Researcher: A tyrosine on a loop of our target, a YdhG-like domain-containing protein from Alphaproteobacteria, sits among side chains from the third and fourth helices of an 88-residue minibinder.

The target is: MVQSKAATVDDWLETVEPARRPVLEAVRAAALRNFPGLTEGMRYGMPTYAKDVTTDPAFAFNSQKQYISLYVSPRVHAQNAEALKGLDAGKSCIRFRRPEQIDLALVDKLLADTARLDAAED

The starting binder is: MTAEEAVEEAARRIGSYSEDELERAALLVADLYIKEAIERGARAGEDPERTAREAERRGITIIRLVHYIGASPPSEREALFRELRGLV

Modelled complex:
Amino acid sequence: MVQSKAATVDDWLETVEPARRPVLEAVRAAALRNFPGLTEGMRYGMPTYAKDVTTDPAFAFNSQKQYISLYVSPRVHAQNAEALKGLDAGKSCIRFRRPEQIDLALVDKLLADTARLDAAED
Amino acid sequence: MTAEEAVEEAARRIGSYSEDELERAALLVADLYIKEAIERGARAGEDPERTAREAERRGITIIRLVHYIGASPPSEREALFRELRGLV
């Protein structure tokens, strides 16, 4: 298990396994597209998207030794249950052991649903 | 089992967890916390929709913190578990 000490997501991307970097960059791009009102930062060693550094996040993701993790709320998971069928998905965490398993259209859908849920609070 | 009990189990065992065991512990603490927070909000008469959204976001924080603790040097874990106990 690896803890990142990177201070920015740009720096974090330089530390990840090179084979995973293109897909992690794509996930980051999807997060930036879907969360223009949130702040991107590093918390607990991973990219995090929240109102500010002190609030609980809408979304986070990480590259771990054996898999890439996306952290979404159980409600977003439930809204996408059919598409997540067959993936290694708990209620709040979706794990991808091979980077080619990541369907970027699905990622964009998960993040768009997250953004809609977040906007409803305003 | 309560979220507090799951945190204390993790505190006893985290040094021996595999990556899969760490993930399962993180998900368990978060799941128990979310359930308990929703129940507390309901008893307090809070807006159930807002309570659920806030609990689910705190659940994400909890999962990430448990993973962070598992990746931290043993000397840092006591302070980090104190932080985790404050969340649940």

How are changes to this binder judged?

Modeller: Each step makes one or more swaps in the parent, the best design so far, and is compared with it. Every structure and every shift in binding comes from calculation, not experiment.

Researcher: What happens with alanine 71 to serine, in the binder's third helix?

Modeller: It is predicted to be neutral, so the parent stays. Ala71 rests against the target's Met1 and Gln3, whereas serine hydrogen-bonds to Gln3. The binder's Tyr68 loses its own bond to that glutamine, so the changes may cancel.

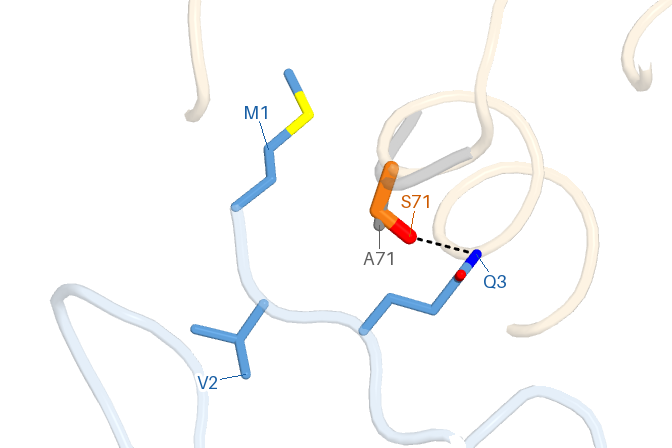
Alanine 71 to serine, with the old side chain gray, the new one orange, and the target's Met1, Val2 and Gln3 blue. Here and below, any dashes link polar atoms that lie close in one sampled model; the text follows the consensus of the predictions, so the two can differ.

Researcher: And leucine 22 to phenylalanine, arginine 53 to alanine and arginine 58 to leucine?

Modeller: The calculation strongly disfavors them and cannot place the binder reliably. In the parent, Leu22 on helix 2 meets the target's Met1. On helix 3, Arg53 lies against the target's Leu117 and Glu121, and Arg58 forms a salt bridge with its Asp56. Leucine cannot pair with that acid, though no single swap can be blamed.

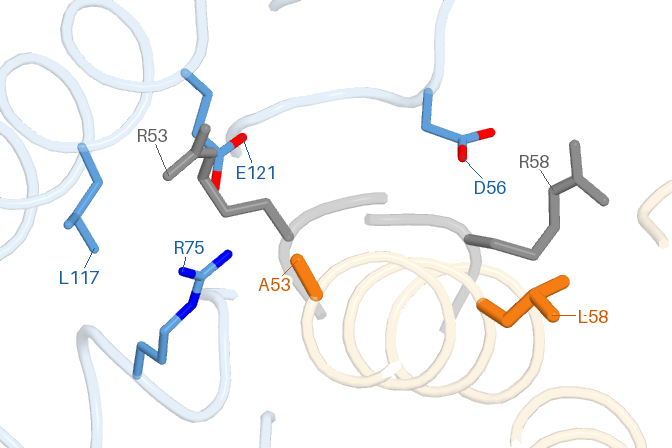
Arginine 53 to alanine and arginine 58 to leucine, with the target's Asp56, Arg75, Leu117 and Glu121.

Researcher: What about alanine 52 to leucine, arginine 58 to glutamate and tyrosine 68 to phenylalanine?

Modeller: The predicted effect is strongly negative, with no dependable complex. The parent's Ala52 only grazes the target's Arg75. Glutamate would put a negative charge beside the target's Asp56, and phenylalanine lacks the hydroxyl of Tyr68, which lies along the target's Gln3, Tyr44 and Gly45. Either could contribute.

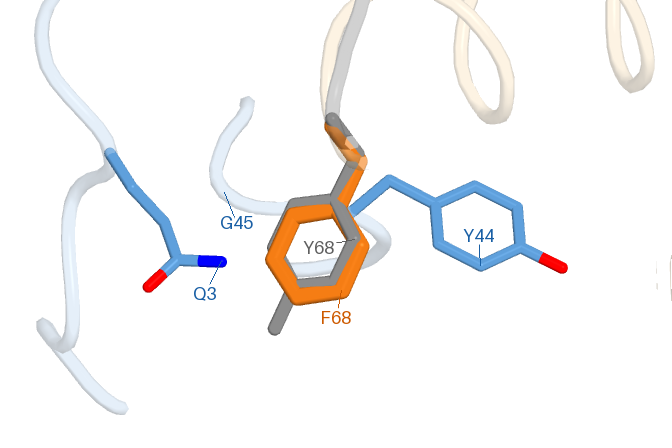
Tyrosine 68 to phenylalanine, overlaid on the parent's pose, with the target's Gln3, Tyr44 and Gly45.

Researcher: How do glutamate 49 to glutamine, arginine 58 to tyrosine and leucine 65 to phenylalanine fare?

Modeller: They underperform badly in silico, and the binding mode is uncertain. These helix 3 swaps remove the charges that pair with the target's Arg75 and Asp56 and enlarge the side chain against its Tyr44. Lost attraction and crowding are both plausible.

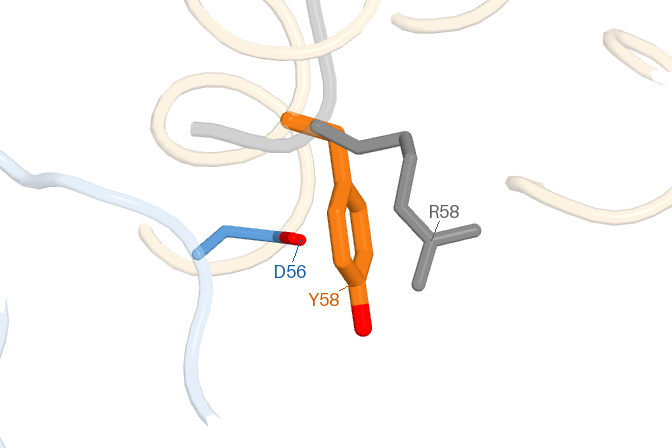
Arginine 58 to tyrosine, with the target's Asp56.

Researcher: What does glutamate 23 to aspartate do, on helix 2?

Modeller: Its predicted effect is negligible, and it is not kept. Glutamate leans on the target's Arg95, while the shorter aspartate forms a salt bridge with it. Some helix 3 packing lapses, perhaps offsetting that gain.

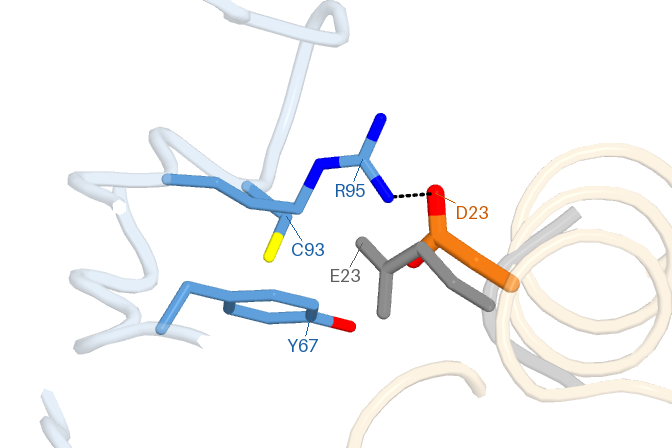
Glutamate 23 to aspartate, near the target's Tyr67, Cys93 and Arg95.

Researcher: And glutamate 56 to valine, isoleucine 60 to threonine and glutamate 76 to aspartate?

Modeller: Together they are predicted to be highly deleterious. The binder's Ile60 sits against the target's Tyr71 and Val72, but the smaller, polar threonine holds no lasting contact. Valine only brushes the target's Pro74, where glutamate rests, and position 76 on helix 4 stays marginal. Lost packing along helix 3 is a likely cause.

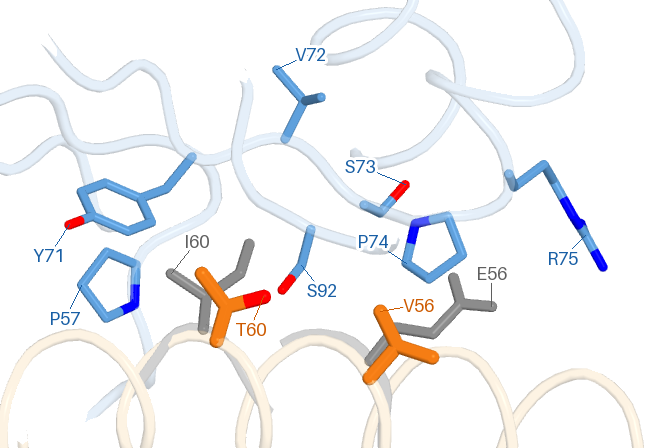
Isoleucine 60 to threonine and glutamate 56 to valine, with the target's Tyr71, Val72, Ser73 and Pro74.

Researcher: What of glutamate 19 to isoleucine, on helix 2?

Modeller: The calculation has no real preference, so glutamate stays. Isoleucine still touches the target's Gln66, but its side chain cannot keep the hydrogen bonds to the backbone there and at neighboring Lys65. The binder's Asp20 loses its salt bridges while its Glu76 gains one to the target's Lys5, possibly compensating.

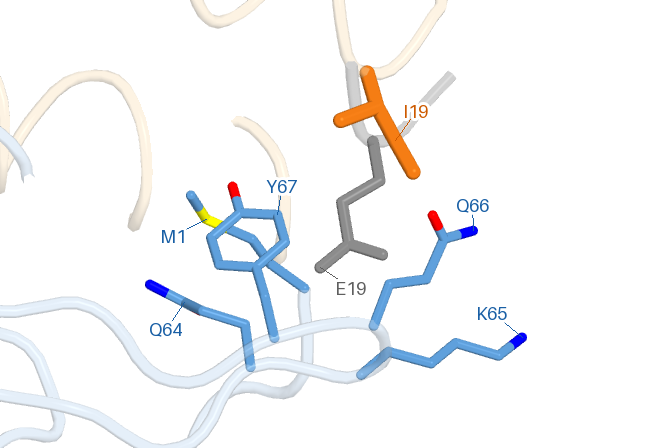
Glutamate 19 to isoleucine, beside the target's Lys65, Gln66 and Tyr67.

Researcher: How about arginine 53 to asparagine, glutamate 56 to isoleucine and isoleucine 60 to lysine?

Modeller: That set is heavily disfavored by the calculation, which finds no trustworthy arrangement. In the parent, positions 53 and 56 cover the target's Leu117, Glu121 and Pro74. Lysine at 60 would bring a charge onto the target's largely nonpolar Tyr71 and Val72, probably a costly move, though it is not isolated here.

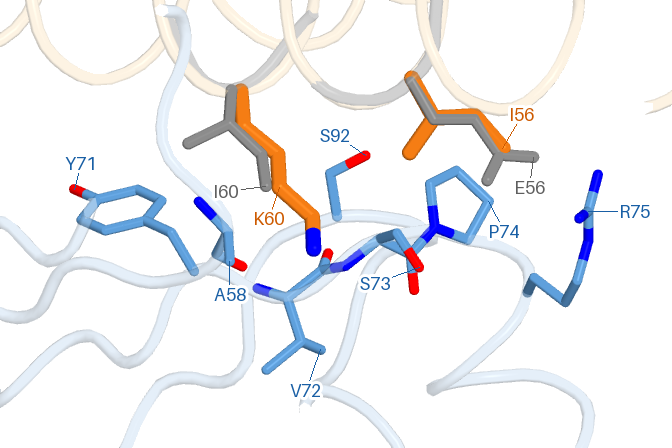
Isoleucine 60 to lysine and glutamate 56 to isoleucine, overlaid on the parent's pose, with the target's Tyr71, Val72 and Pro74.

Researcher: And isoleucine 60 to tryptophan alone?

Modeller: It is predicted to be deleterious. The large ring keeps the target's Val72 and reaches its Ser73 and Pro74, but gives up its Tyr71. This suggests that the patch needs a particular shape as well as a hydrophobic partner.

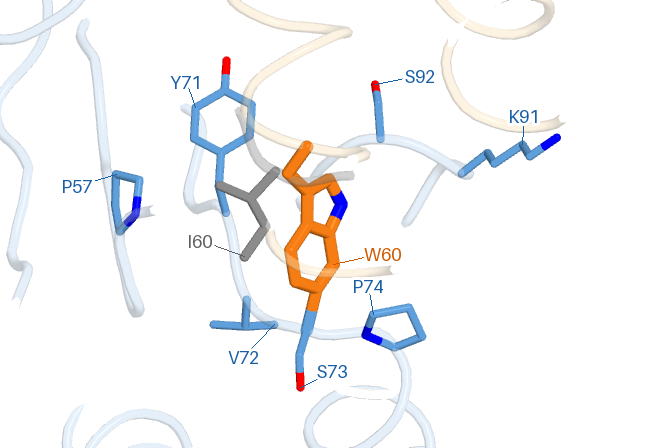
Isoleucine 60 to tryptophan, with the target's Tyr71, Val72, Ser73 and Pro74.

Researcher: What does serine 72 to alanine do, in the loop after helix 3?

Modeller: It ties with the parent in silico and is not adopted. Without the hydroxyl, the hydrogen bond to the target's Gln3 disappears, as does the one from the binder's Tyr68. Such bonds may be worth little if water can replace them.

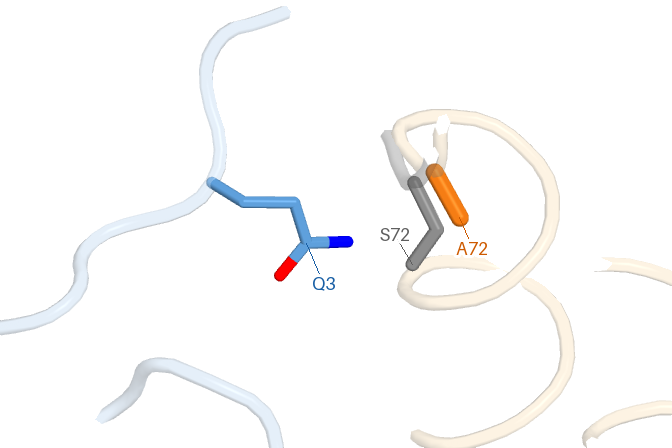
Serine 72 to alanine, beside the target's Gln3.

Researcher: What about isoleucine 60 to tryptophan, isoleucine 63 to proline and leucine 65 to methionine?

Modeller: The predicted effect is severely negative, and the complex is poorly defined. Both isoleucines normally meet the target's Tyr71, and the leucine meets its Tyr44. Tryptophan already underperforms alone, and proline, lacking a backbone amide hydrogen, may also distort helix 3.

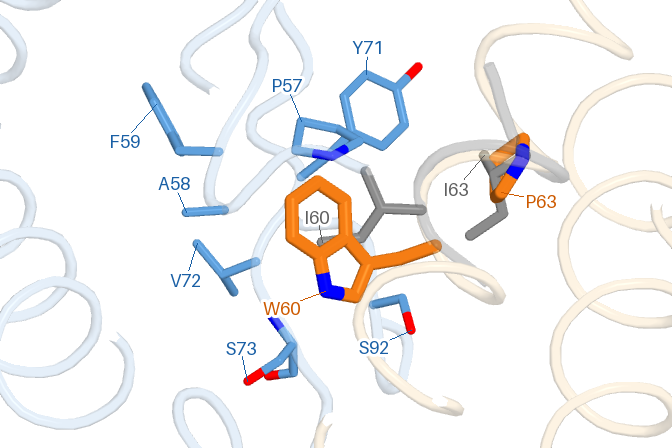
Isoleucine 60 to tryptophan and isoleucine 63 to proline, overlaid on the parent's pose, with the target's Tyr71, Val72 and Ser73.

Researcher: And glutamate 19 to threonine, glutamate 56 to valine and glutamate 76 to asparagine?

Modeller: This variant underperforms by a wide margin in silico, with no reliable placement. Position 19 tolerates isoleucine, and the binder's Glu76 hardly reaches the target's Gln3, so suspicion falls on valine, where glutamate meets the target's Pro74. Beta-branched residues suit helices poorly, but that explanation is unproven.

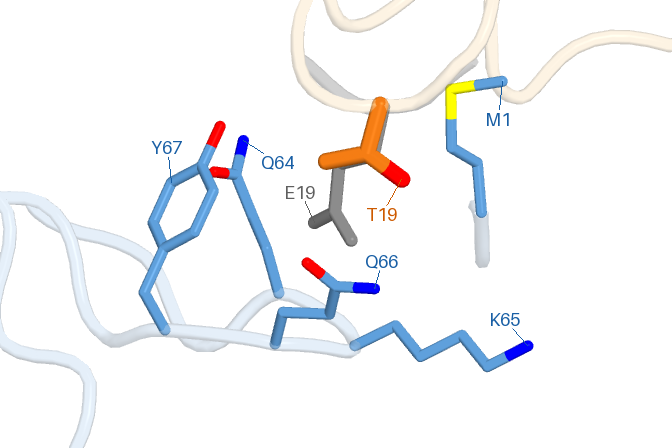
Glutamate 19 to threonine, overlaid on the parent's pose, with the target's Lys65, Gln66 and Tyr67.

Researcher: How do arginine 57 to valine, threonine 61 to alanine and leucine 65 to valine compare?

Modeller: They are predicted to be very deleterious, leaving no credible docking. The parent's Arg57 forms salt bridges with the target's Asp118 and Glu121. Its Thr61 hydrogen-bonds to the target's Asp56 and, like Leu65, touches the target's Tyr44. Small nonpolar replacements would presumably lose both polar partners and reach.

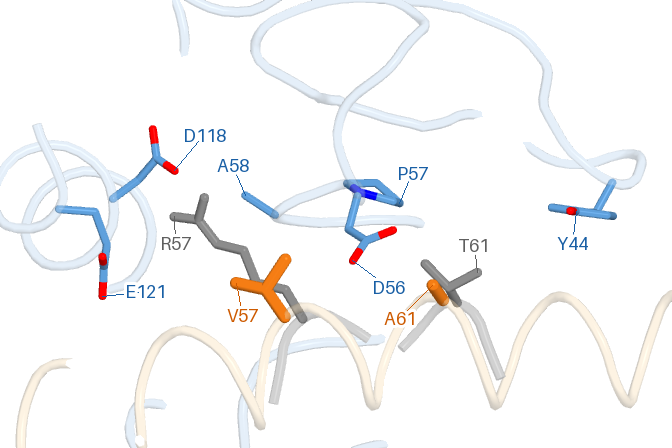
Arginine 57 to valine and threonine 61 to alanine, with the target's Tyr44, Asp56, Asp118 and Glu121.

Researcher: What happens with aspartate 20 to glutamine, on helix 2?

Modeller: The swap is predicted to be neutral, and the parent stands. Uncharged glutamine gives up the salt bridges to the target's Arg95 and Arg97. However, the binder's Glu23 now pairs with Arg95, so neighboring acids seem able to cover for each other.

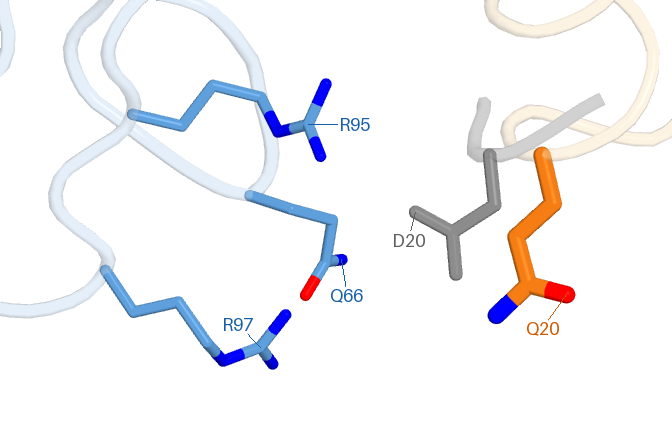
Aspartate 20 to glutamine, with the target's Gln66, Arg95 and Arg97.

Researcher: And glutamate 19 to tyrosine?

Modeller: It is neither favored nor disfavored by the calculation, so it is not carried forward. Like isoleucine, tyrosine lies against the target's Gln66 without glutamate's hydrogen bonds to the backbone, which again appear dispensable.

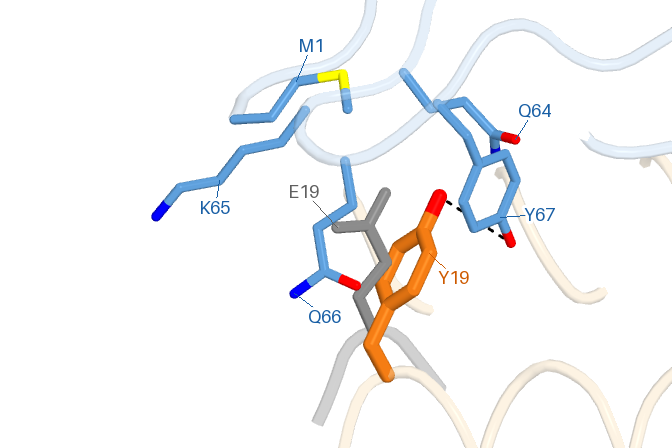
Glutamate 19 to tyrosine, near the target's Lys65, Gln66 and Tyr67.

Researcher: What about aspartate 20 to histidine, leucine 22 to phenylalanine and arginine 58 to lysine?

Modeller: There is essentially no predicted effect, and the starting design remains the parent. Positions 20 and 22 let go of the target's Arg95, Arg97 and Met1. Lysine stays against the target's Asp56, though without the salt bridge. Since the sets removing the positive charge at 58 all fare much worse, that charge may matter, but each includes other swaps.

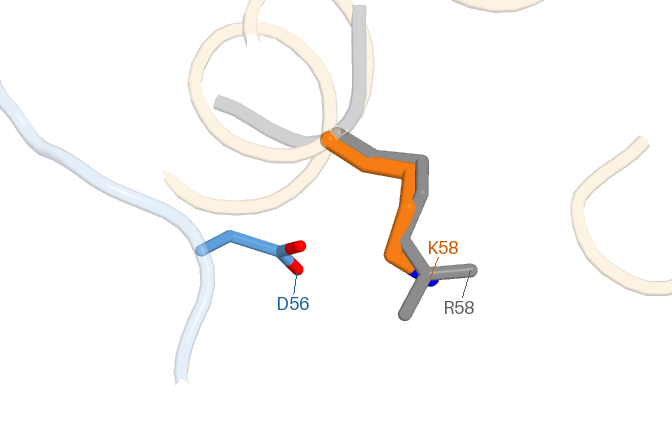
Arginine 58 to lysine, with the target's Asp56.

Researcher: What does glutamate 56 to leucine do?

Modeller: It is predicted to be strongly beneficial and gives the new parent. Glutamate touches the target's Pro74, whereas leucine covers both Pro74 and Arg75, and the binder's Ile60 now reaches that proline too. Better nonpolar packing is the likely reason. Leucine also suits helices better than the valine and isoleucine tried here, although those never appear alone.

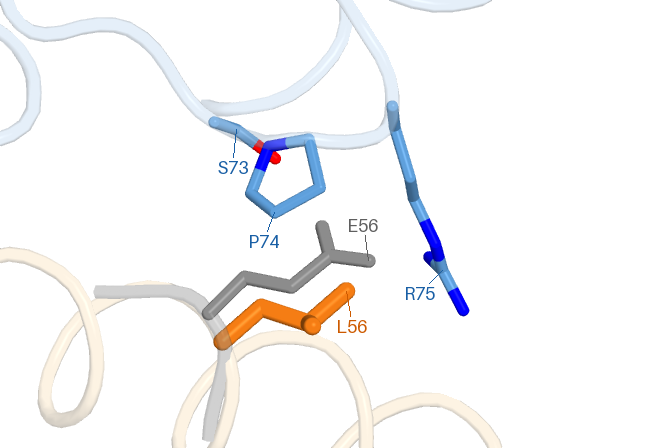
Glutamate 56 to leucine, beside the target's Ser73, Pro74 and Arg75.

Researcher: And leucine 56 back to glutamate, with arginine 64 to alanine and alanine 71 to serine?

Modeller: This combination outperforms the leucine parent in silico and replaces it. The restored Glu56 lies along the target's Ser73, Pro74 and Arg75, adding a salt bridge to Arg75 and a hydrogen bond to its backbone. Ala64 keeps the target's Tyr44 and Met46, but loses arginine's contacts with its Ala60, Tyr71 and Arg43 backbone. Ser71 touches the target's Met1 and hydrogen-bonds to its Gln3. Removing the bulky arginine may let helix 3 settle differently, but no variant tests that alone.

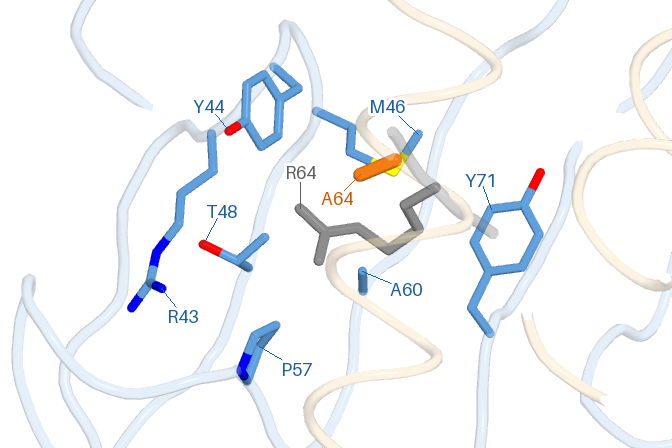
Arginine 64 to alanine, with the target's Arg43, Tyr44, Met46, Ala60 and Tyr71.

Researcher: Which design comes out best overall?

Modeller: That one, with this sequence: MTAEEAVEEAARRIGSYSEDELERAALLVADLYIKEAIERGARAGEDPERTAREAERRGITIIALVHYIGSSPPSEREALFRELRGLV

It differs from the start only by arginine 64 to alanine and alanine 71 to serine, yet far outperforms it in silico, with a confidently modelled interface.

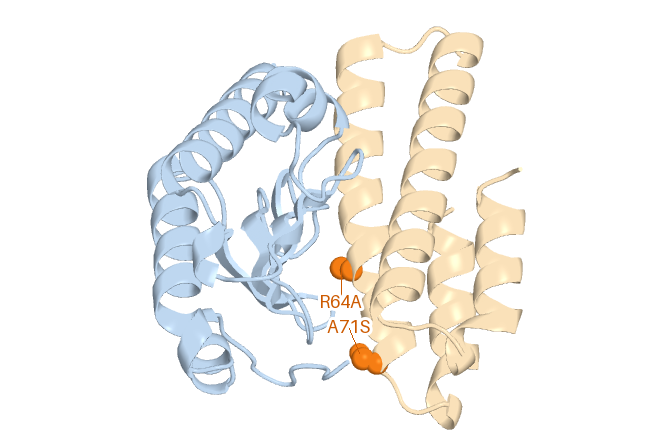
The whole final complex, with the target pale blue, the binder pale orange and the side chains that differ from the start as orange spheres.

Researcher: So what does this target want from a binder?

Modeller: The predictions favor a helix fitted closely against the target's Tyr44, Tyr71 and Pro74. On the binder, that means aliphatic side chains at 60, 63 and 65, with the clearest evidence for isoleucine at 60, and a small residue at 64 accompanied by serine at 71. Position 56 does well when it engages the target's Pro74 and Arg75, through leucine or, alongside Ala64 and Ser71, glutamate.

The favored designs also keep Arg57 facing the target's Asp118 and Glu121, and Thr61 and a positive residue at 58 facing its Asp56, although that evidence comes from combined swaps. Binder positions 19, 20, 22, 23 and 72 look more forgiving, and an added polar contact is not automatically a gain. The predictions argue against tryptophan at 60 and, less directly, against polar residues there, beta-branched residues at 56, proline within helix 3, and removing the positive charges opposite the target's acids.